# Fitting a helical minibinder to a PepSY-like protein

A methionine lies on a β-strand at the heart of this site, with a tyrosine-bearing helix along one side and polar loops around the rim. It belongs to a beta-lactamase-inhibitor-like, PepSY-like protein from Mucilaginibacter, shown here in a sequence that may cover just one domain.

Target: MKILLMLALLCGLPYCLKAQDPTLGKTKEQIRALIKPNSGIKLSAGESSDTLSMDGGLQTVMYYKNNICYTSKSVMPLKYIDYVTKKMTADSYKKVSDSVWLTSSGKIKVEITVDKNRQQFFVKTSLAGAGNPD

The binder has 75 residues and three helices. Helix 3 lays a row of phenylalanines across the site, while helices 1 and 2 touch its edges.

Starting binder: DEEEEIMDVIVDAIDRALEENADNDDYDEAYAKAERYAREEMKRRGLDFDDPQTKKLFAFFFFFYYQLKQNSKVQ

Co-folded model of the target and the binder:
Amino acid sequence: MKILLMLALLCGLPYCLKAQDPTLGKTKEQIRALIKPNSGIKLSAGESSDTLSMDGGLQTVMYYKNNICYTSKSVMPLKYIDYVTKKMTADSYKKVSDSVWLTSSGKIKVEITVDKNRQQFFVKTSLAGAGNPD
Amino acid sequence: DEEEEIMDVIVDAIDRALEENADNDDYDEAYAKAERYAREEMKRRGLDFDDPQTKKLFAFFFFFYYQLKQNSKVQ
Repeated sequence: MKILLMLALLCGLPYCLKAQDPTLGKTKEQIRALIKPNSGIKLSAGESSDTLSMDGGLQTVMYYKNNICYTSKSVMPLKYIDYVTKKMTADSYKKVSDSVWLTSSGKIKVEITVDKNRQQFFVKTSLAGAGNPD
Repeated sequence: DEEEEIMDVIVDAIDRALEENADNDDYDEAYAKAERYAREEMKRRGLDFDDPQTKKLFAFFFFFYYQLKQNSKVQ
């Protein structure tokens, strides 16, 4: 009986068998382990967020709830926006409005906004329907 | 330009490593393999990892594109 139920569940999961773990849903410790000591990235550890920063206007903030990452926000110089959005298109992200993209599954939302005065853009990645940390 | 070349190397290395490790559910191992592939190709092209700016651009964009690709695969 249990073996038959397990087989039925596994038959429903084969399309999800790629060993692909998104950053959303990872623990704070798992994400920090990816940051190499002499990489040139400054880690500013916080209670509910981590900030990864470096020279040149590059920054990523990871937001945590119950030690689990539920959103990230990256800041980049505006000169990179065309390359980033071309790569998102190549990875089957779908643009659904001026500032919002979804993964092909619709489960992950990416919001892209531009600050022309600072010549930067922001990439905010979260679960679709998740509350904003603001 | 060199920044775009660095980003192309990163993207291609991630795509290659994840394709080869589609059956591997060890997130850290896949990340490390992708990084190794990217660094090897950077060396082959003569891109200088001893340059502090190159090192910083690589670290930021490798982390960023790895997450972008992994998120795209969420079912």

Nothing here is measured in a lab: structures and outcomes alike are computed. Each mutant carries several swaps in the binder and is compared with the template, the best design up to that point.

## The rim of the site

What happens with E3P, F61Y and Q67N?

The ranking is about the same, so the starting design remains the template. Proline gives up the salt bridge to target K79 and the hydrogen bond to Y80. Binder Y61 keeps target M76 and Y80, trading L58 for P77, and N67 hydrogen-bonds to target T23. The binder repositions, and new helix 1 contacts may offset the losses.

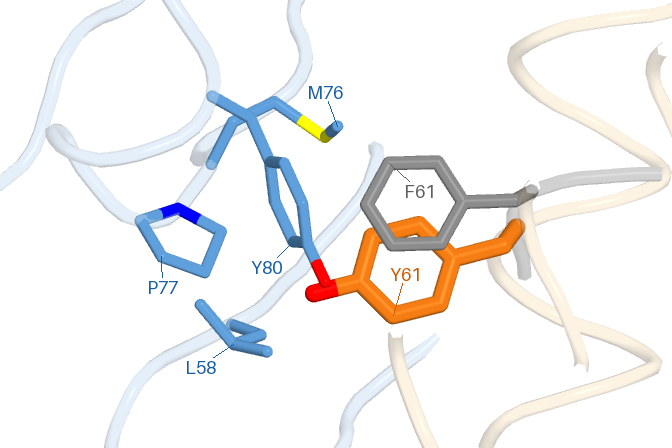
F61Y beside target L58, M76, P77 and Y80, with the old side chain gray, the new one orange and the target blue. These views use one predicted model apiece and draw its polar contacts as dashes; some don't hold up in repeat predictions, and the text doesn't count them.

How do Y27R, A59G and Q70H compare?

The calculation is indifferent, and the template stays. Arginine abandons the tyrosine's contacts with target D21, K26 and L34, glycine leaves I41, and histidine still hydrogen-bonds to Q20. These rim contacts seem dispensable, though a new salt bridge from binder E35 to target K36 could compensate.

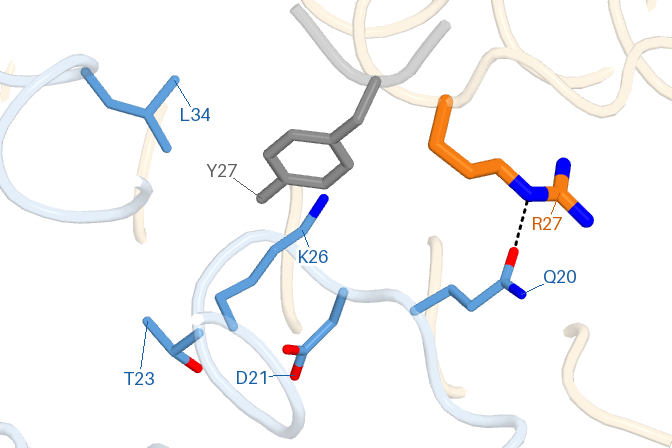
Y27R near target Q20, D21, K26 and L34.

What about E3V, N21E and L57I?

Again the ranking holds level and nothing is adopted. Valine touches target Y80 but cannot pair with K79, while the other two positions had little or no contact to lose. The salt bridge from binder E3 appears optional.

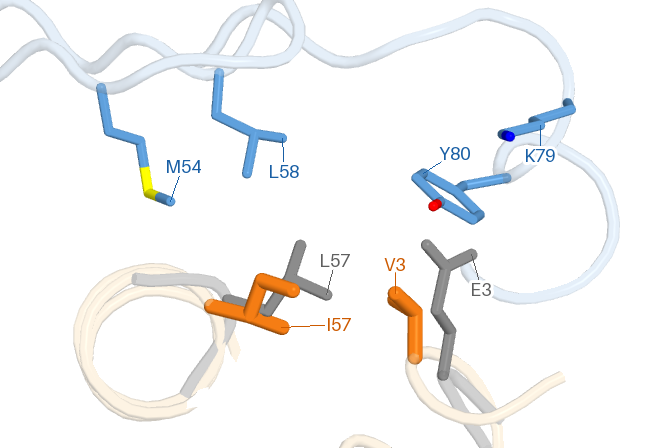
E3V and L57I with target M54, L58, K79 and Y80.

## Helix 3 across the sheet

What follows from F64Y, L68F and S72D?

The mutant ranks worse and is dropped. Binder Y64 loses target V123, F68 moves from target K87, M88 and Y93 to V110 and T125, and D72 leaves target Y93 for T103 and S105. An added hydroxyl and a bulkier neighbor may fit this largely nonpolar patch poorly, nudging the binder into its altered position.

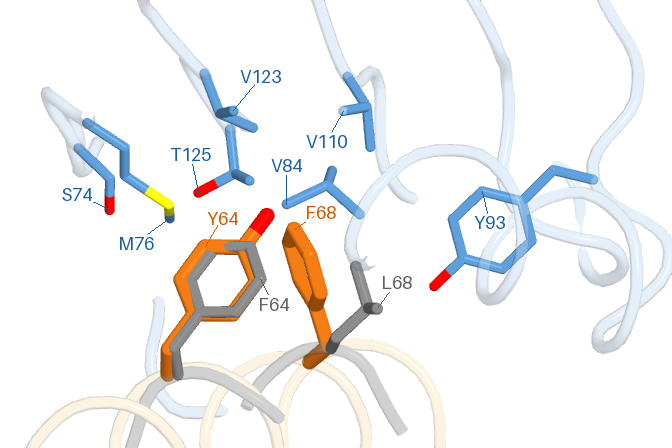
F64Y and L68F among target M76, V84, Y93, V110 and V123.

And K56Q, L68R and S72A?

This set is expected to enhance affinity and becomes the template. Binder R68 keeps the leucine's contacts with target M88 and Y93, while its charged tip reaches D91 and the backbone of V84 and K86. Binder Q56 exchanges a salt bridge with target D55 for a hydrogen bond to its backbone, and A72 still rests against target Y93. Arginine's long stem and polar end plausibly suit this mixed surface, but the swaps share the credit.

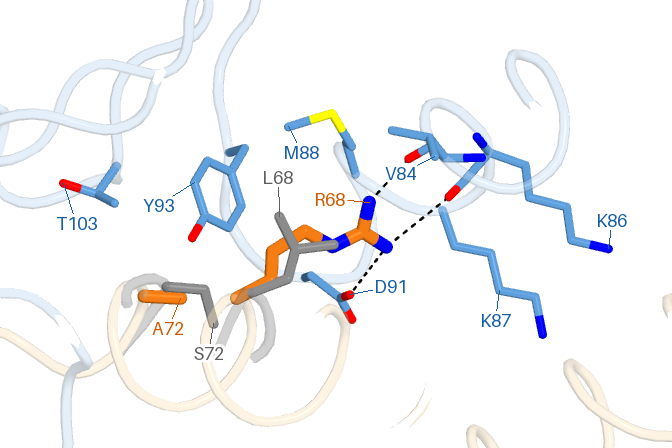
L68R and S72A with target V84, K86, M88, D91 and Y93.

How do D25Y, F60E and Q67Y fare?

They rank far worse and are discarded. Binder F60 covered target I41, M54, L58, Q59 and M76; glutamate keeps only L58 and hydrogen-bonds to Y80. The new tyrosines find target L34 and L52 as the binder moves. Putting a charge on a greasy surface is the likeliest cost.

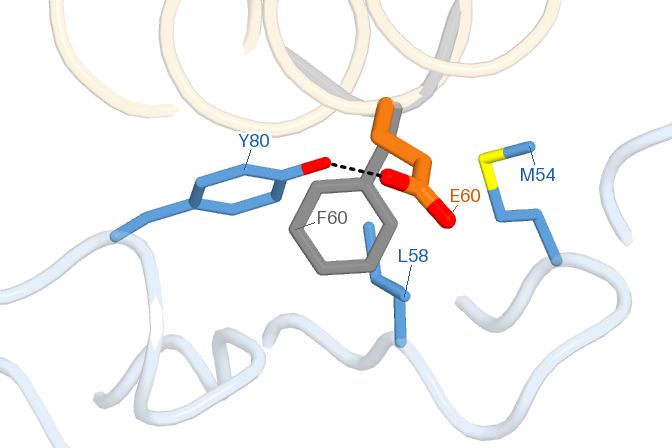
F60E with target M54, L58 and Y80, the old binder overlaid on the new pose.

What comes of D15F, F61Y and A72G?

The calculation strongly disfavors them, so the template stands. No reliable placement emerges, leaving no new contacts to read. F61Y was tolerated in an earlier combination, so suspicion leans toward the loss of binder D15's salt bridge to target K87, or toward glycine loosening helix 3.

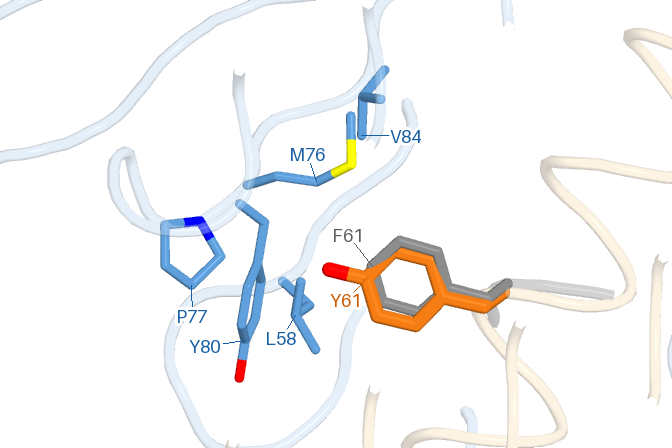
F61Y with target L58, M76, Y80 and V84.

## The ends of helix 3

Where do V11T, Q53F and N71A land?

They rank better, and all three pass into the template. Binder F53 lies against target M54 and D55, which glutamine only brushed, and Q56 gains a hydrogen bond to target D55. Binder A71 keeps target I108 but releases P22, while T11 draws away from target Y83. Extra cover on the methionine and alanine's liking for helices may both help.

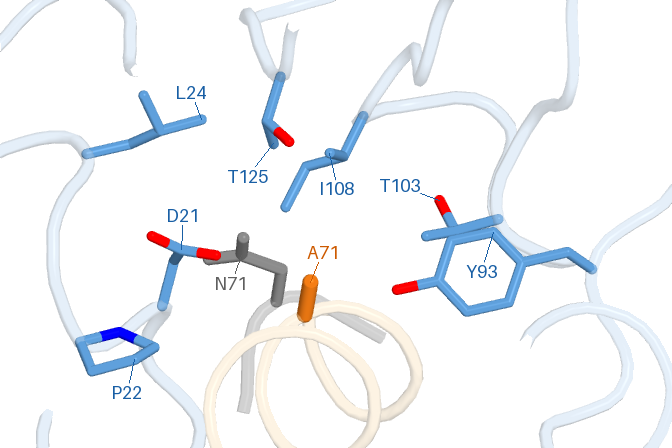
N71A near target P22, Y93 and I108.

What do M7K, F53I and R68K do?

They are expected to reduce affinity sharply and are left behind. Isoleucine only grazes target M54 and D55. Binder K7 still meets target Y80 and Y83, but brings a charge where methionine was neutral. Binder K68 keeps target M88 and T125 while losing K87. Either the missing ring or the new lysines could be responsible.

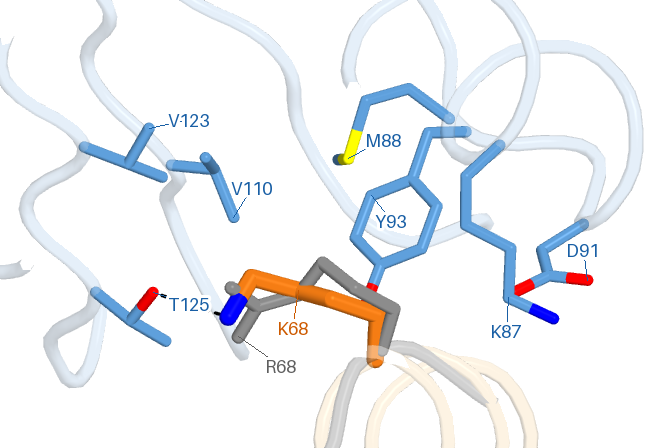
R68K among target K87, M88, Y93, V110 and T125.

What is the effect of Y65F, Y66W and R68L?

Predicted affinity hardly changes, and the template is retained. Binder F65 adds target Y83 and V84 to its K87 contact, while W66 loses target P22. Leucine at 68 keeps target M88 and the backbone hydrogen bond to Y93. Arginine is thus not essential in this company, where broader nonpolar contact may make up for it.

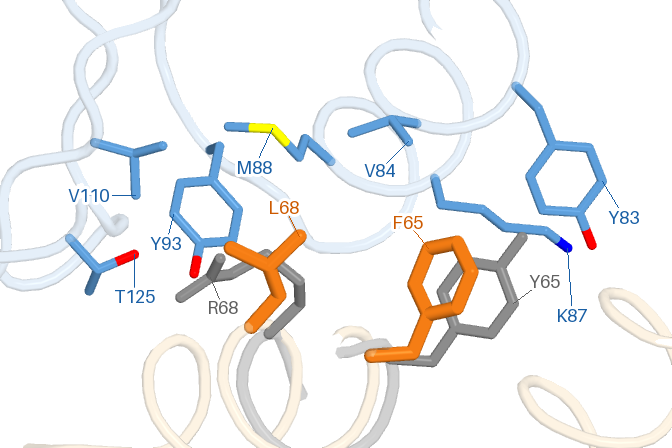
R68L and Y65F with target Y83, V84, K87, M88 and Y93.

How about F60V, R68Y and K73N?

This mutant ranks far worse and goes no further. Valine is too short to span the phenylalanine's patch and scarcely reaches target M54. The binder is displaced, with Y68 now against target G12 and Y15, far from its former partners. Binder position 73 had little contact to begin with, so the other two swaps look more consequential.

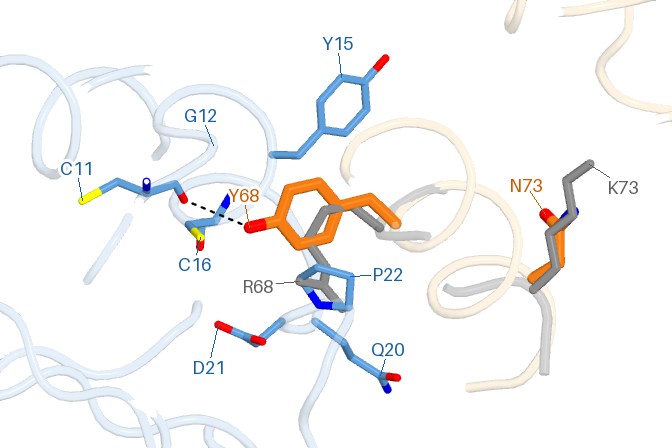
R68Y and K73N near target G12, Y15 and Q20, the old binder overlaid on the new pose.

What results from Q56F, F64K and Y65S?

The calculation weighs heavily against them, and none is kept. Binder F56 stays by target G40 and M54 but cannot make the side-chain hydrogen bonds to D55. Binder K64 holds only target S74, giving up M76, V84 and V123, and S65 trades target K87 for a hydrogen bond to Y83. Replacing the central ring with a charge probably costs the most.

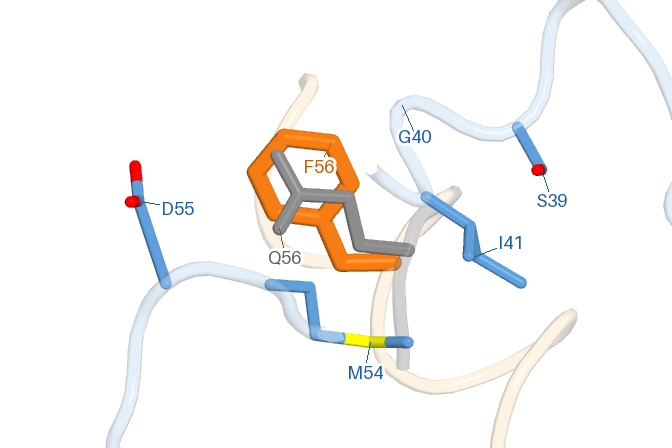
Q56F beside target S39, G40, M54 and D55.

## The flanking helices and the tail

How does the template respond to D8E, Y31F and V74A?

The mutant ranks worse and is set aside. The longer glutamate loses binder D8's hydrogen bond to target Y83, and alanine in the tail loses target Q20, I108 and the hydrogen bond to S105. Binder F31 meets target K36 just as tyrosine did, which points toward the other two swaps.

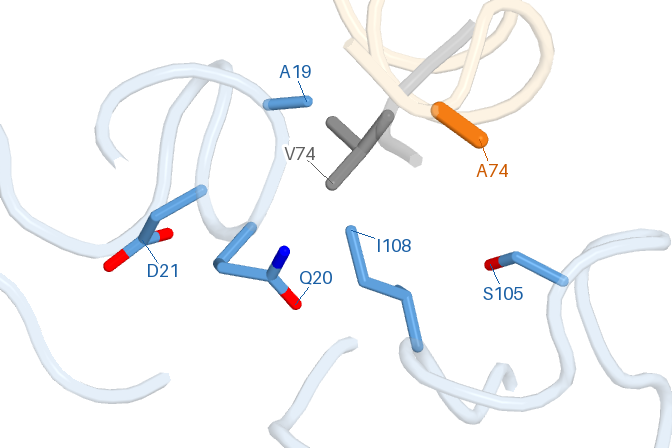
V74A near target Q20, S105 and I108.

What about D15I, D25K and D28E?

A large drop in affinity is predicted, so the template stays. Isoleucine touches target K87 but cannot balance its charge. Binder E28 preserves the salt bridge to target K36, and K25 remains at the fringe. The lost K87 pairing is a candidate cause, though the level Y65F, Y66W, R68L mutant also lacks it, so the contacts explain this only partly.

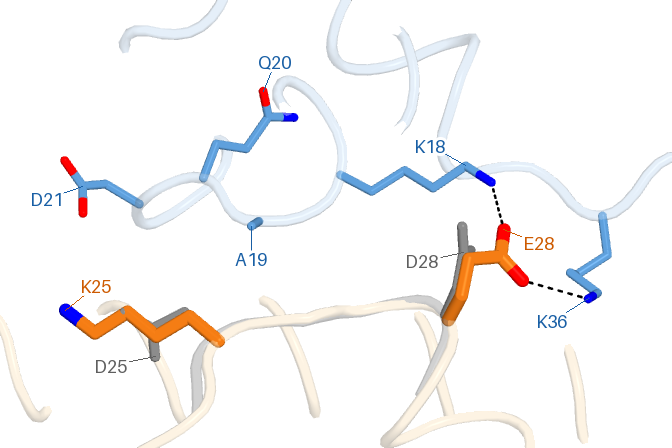
D28E and D25K with target A19 and K36.

What happens when D8E joins Y27F and Q56R?

The mutant ranks far worse and is not carried forward. Binder E8 again misses the hydrogen bond to target Y83, while F27 keeps target L34. Binder R56 forms a salt bridge with target D55 but loses glutamine's hydrogen bond to that backbone. Matching the charge may matter less here than fitting the loop.

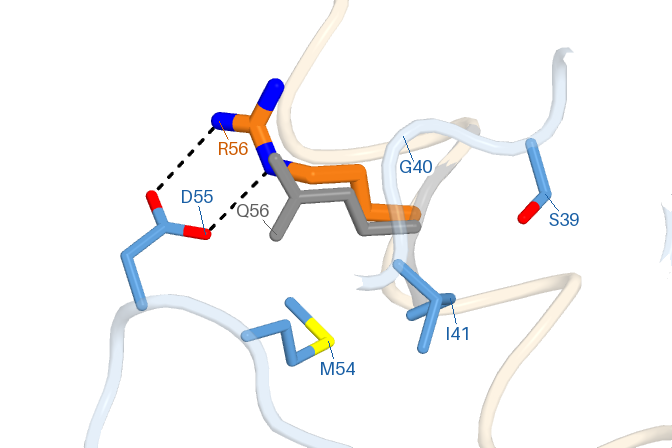
Q56R beside target G40, M54 and D55.

## The aromatic patch and its surroundings

How do E4V, D28K and F61G perform?

They are strongly disfavored, leaving the template unchanged. Glycine forfeits the ring's contacts with target L58, M76 and Y80, and may also weaken helix 3. Binder K28 ends the salt bridge to target K36, and V4 loses the hydrogen bond to target Y83. The vacated hydrophobic patch is probably the main loss.

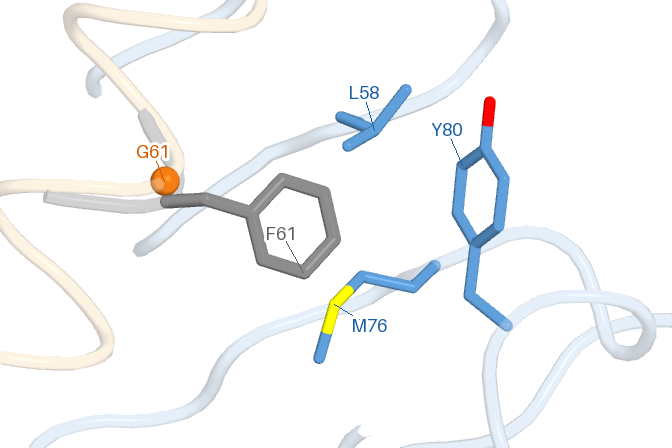
F61G with target L58, M76 and Y80.

What do Y31S, F60Y and K73Y bring?

The mutant ranks worse and is passed over. Binder Y60 keeps the phenylalanine's partners and adds hydrogen bonds to target Q59 and T60, whereas S31 loses target K36 and Y73 makes no lasting contact. The new bonds may not repay burying a hydroxyl, or losing the ring at binder position 31 may outweigh them.

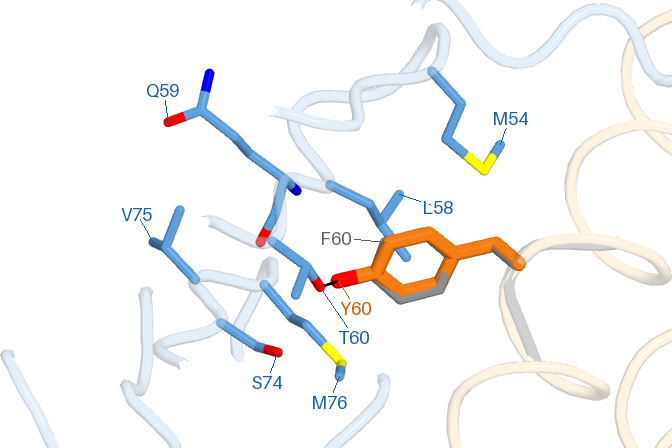
F60Y among target M54, L58, Q59, T60 and M76.

What follows from M7F, K69E and A71I?

They are expected to reduce affinity greatly and are not adopted. Binder E69 places a negative charge near target D91, a likely repulsion. Binder F7 and I71 keep their predecessors' partners, but helix 1 loses hydrogen bonds to target Y80 and Y83, perhaps to make room for the ring.

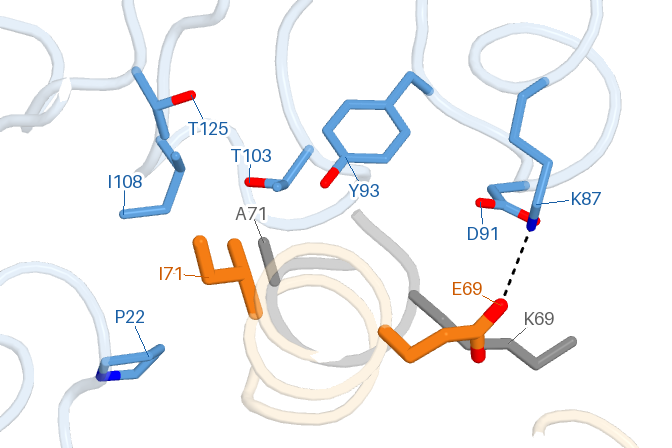
A71I and K69E with target K87, D91 and I108.

Where do E3D, D25E and F61L leave things?

The mutant ranks worse, and the template holds. Leucine only skims target M76 and loses L58 and Y80. Binder D3 keeps the salt bridge to target K79 but not the Y80 hydrogen bond, and E25 has no steady partner. Since earlier swaps at binder position 3 were tolerated, the lost ring is the likelier cause.

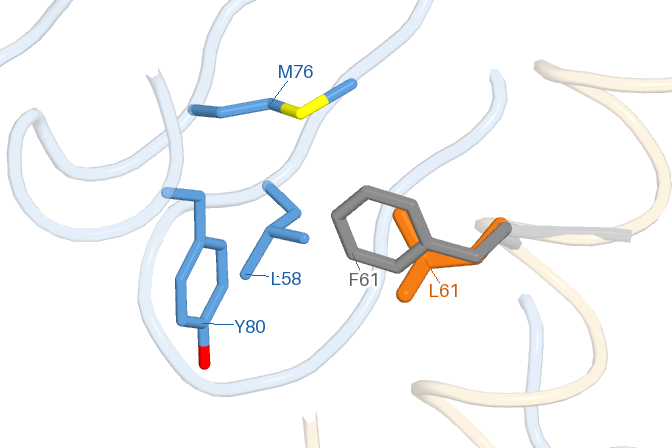
F61L with target L58, M76 and Y80.

## What the target wants

The best design ranks better than the start and has a confidently predicted interface. It carries V11T, Q53F, K56Q, L68R, N71A and S72A.

Final binder: DEEEEIMDVITDAIDRALEENADNDDYDEAYAKAERYAREEMKRRGLDFDDPFTKQLFAFFFFFYYQRKQAAKVQ

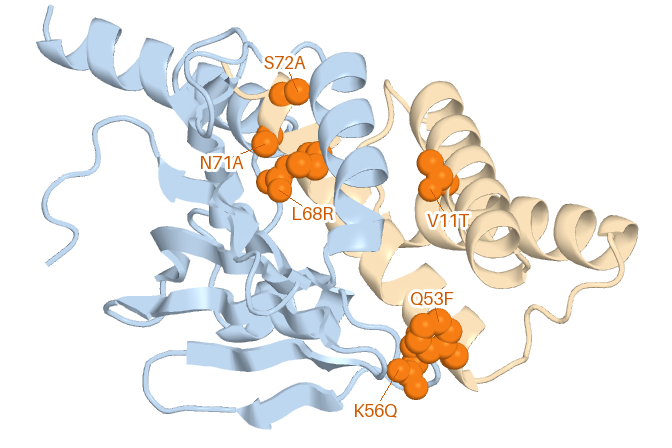
The whole final complex, with the target pale blue, the binder pale orange and the side chains that differ from the start as orange spheres.

Because swaps came in groups, preferences at single positions remain inferences. The predictions favor phenylalanines at binder positions 60, 61 and 64, surrounding target M76 and reaching M54, L58, Y80, V84 and V123. Tyrosine can be tolerated at 61, but mutants with smaller or charged residues at any of the three rank lower.

Around that core, they favor binder F53 and a neutral, hydrogen-bonding Q56 by target M54 and D55. Binder position 68 suits arginine or leucine against target M88, with small residues at 71 and 72 beside target I108 and Y93, and V74 holding the tail in place. On helix 1, the predictions favor keeping M7 against the target's tyrosines, D8 by target Y83 and D15 by target K87, while position 3 is forgiving.

The calculation disfavors combinations that put charge in the aromatic core, a ring at binder position 68 or an acid near target D91. Added hydrogen bonds do not appear to make up for lost hydrophobic cover.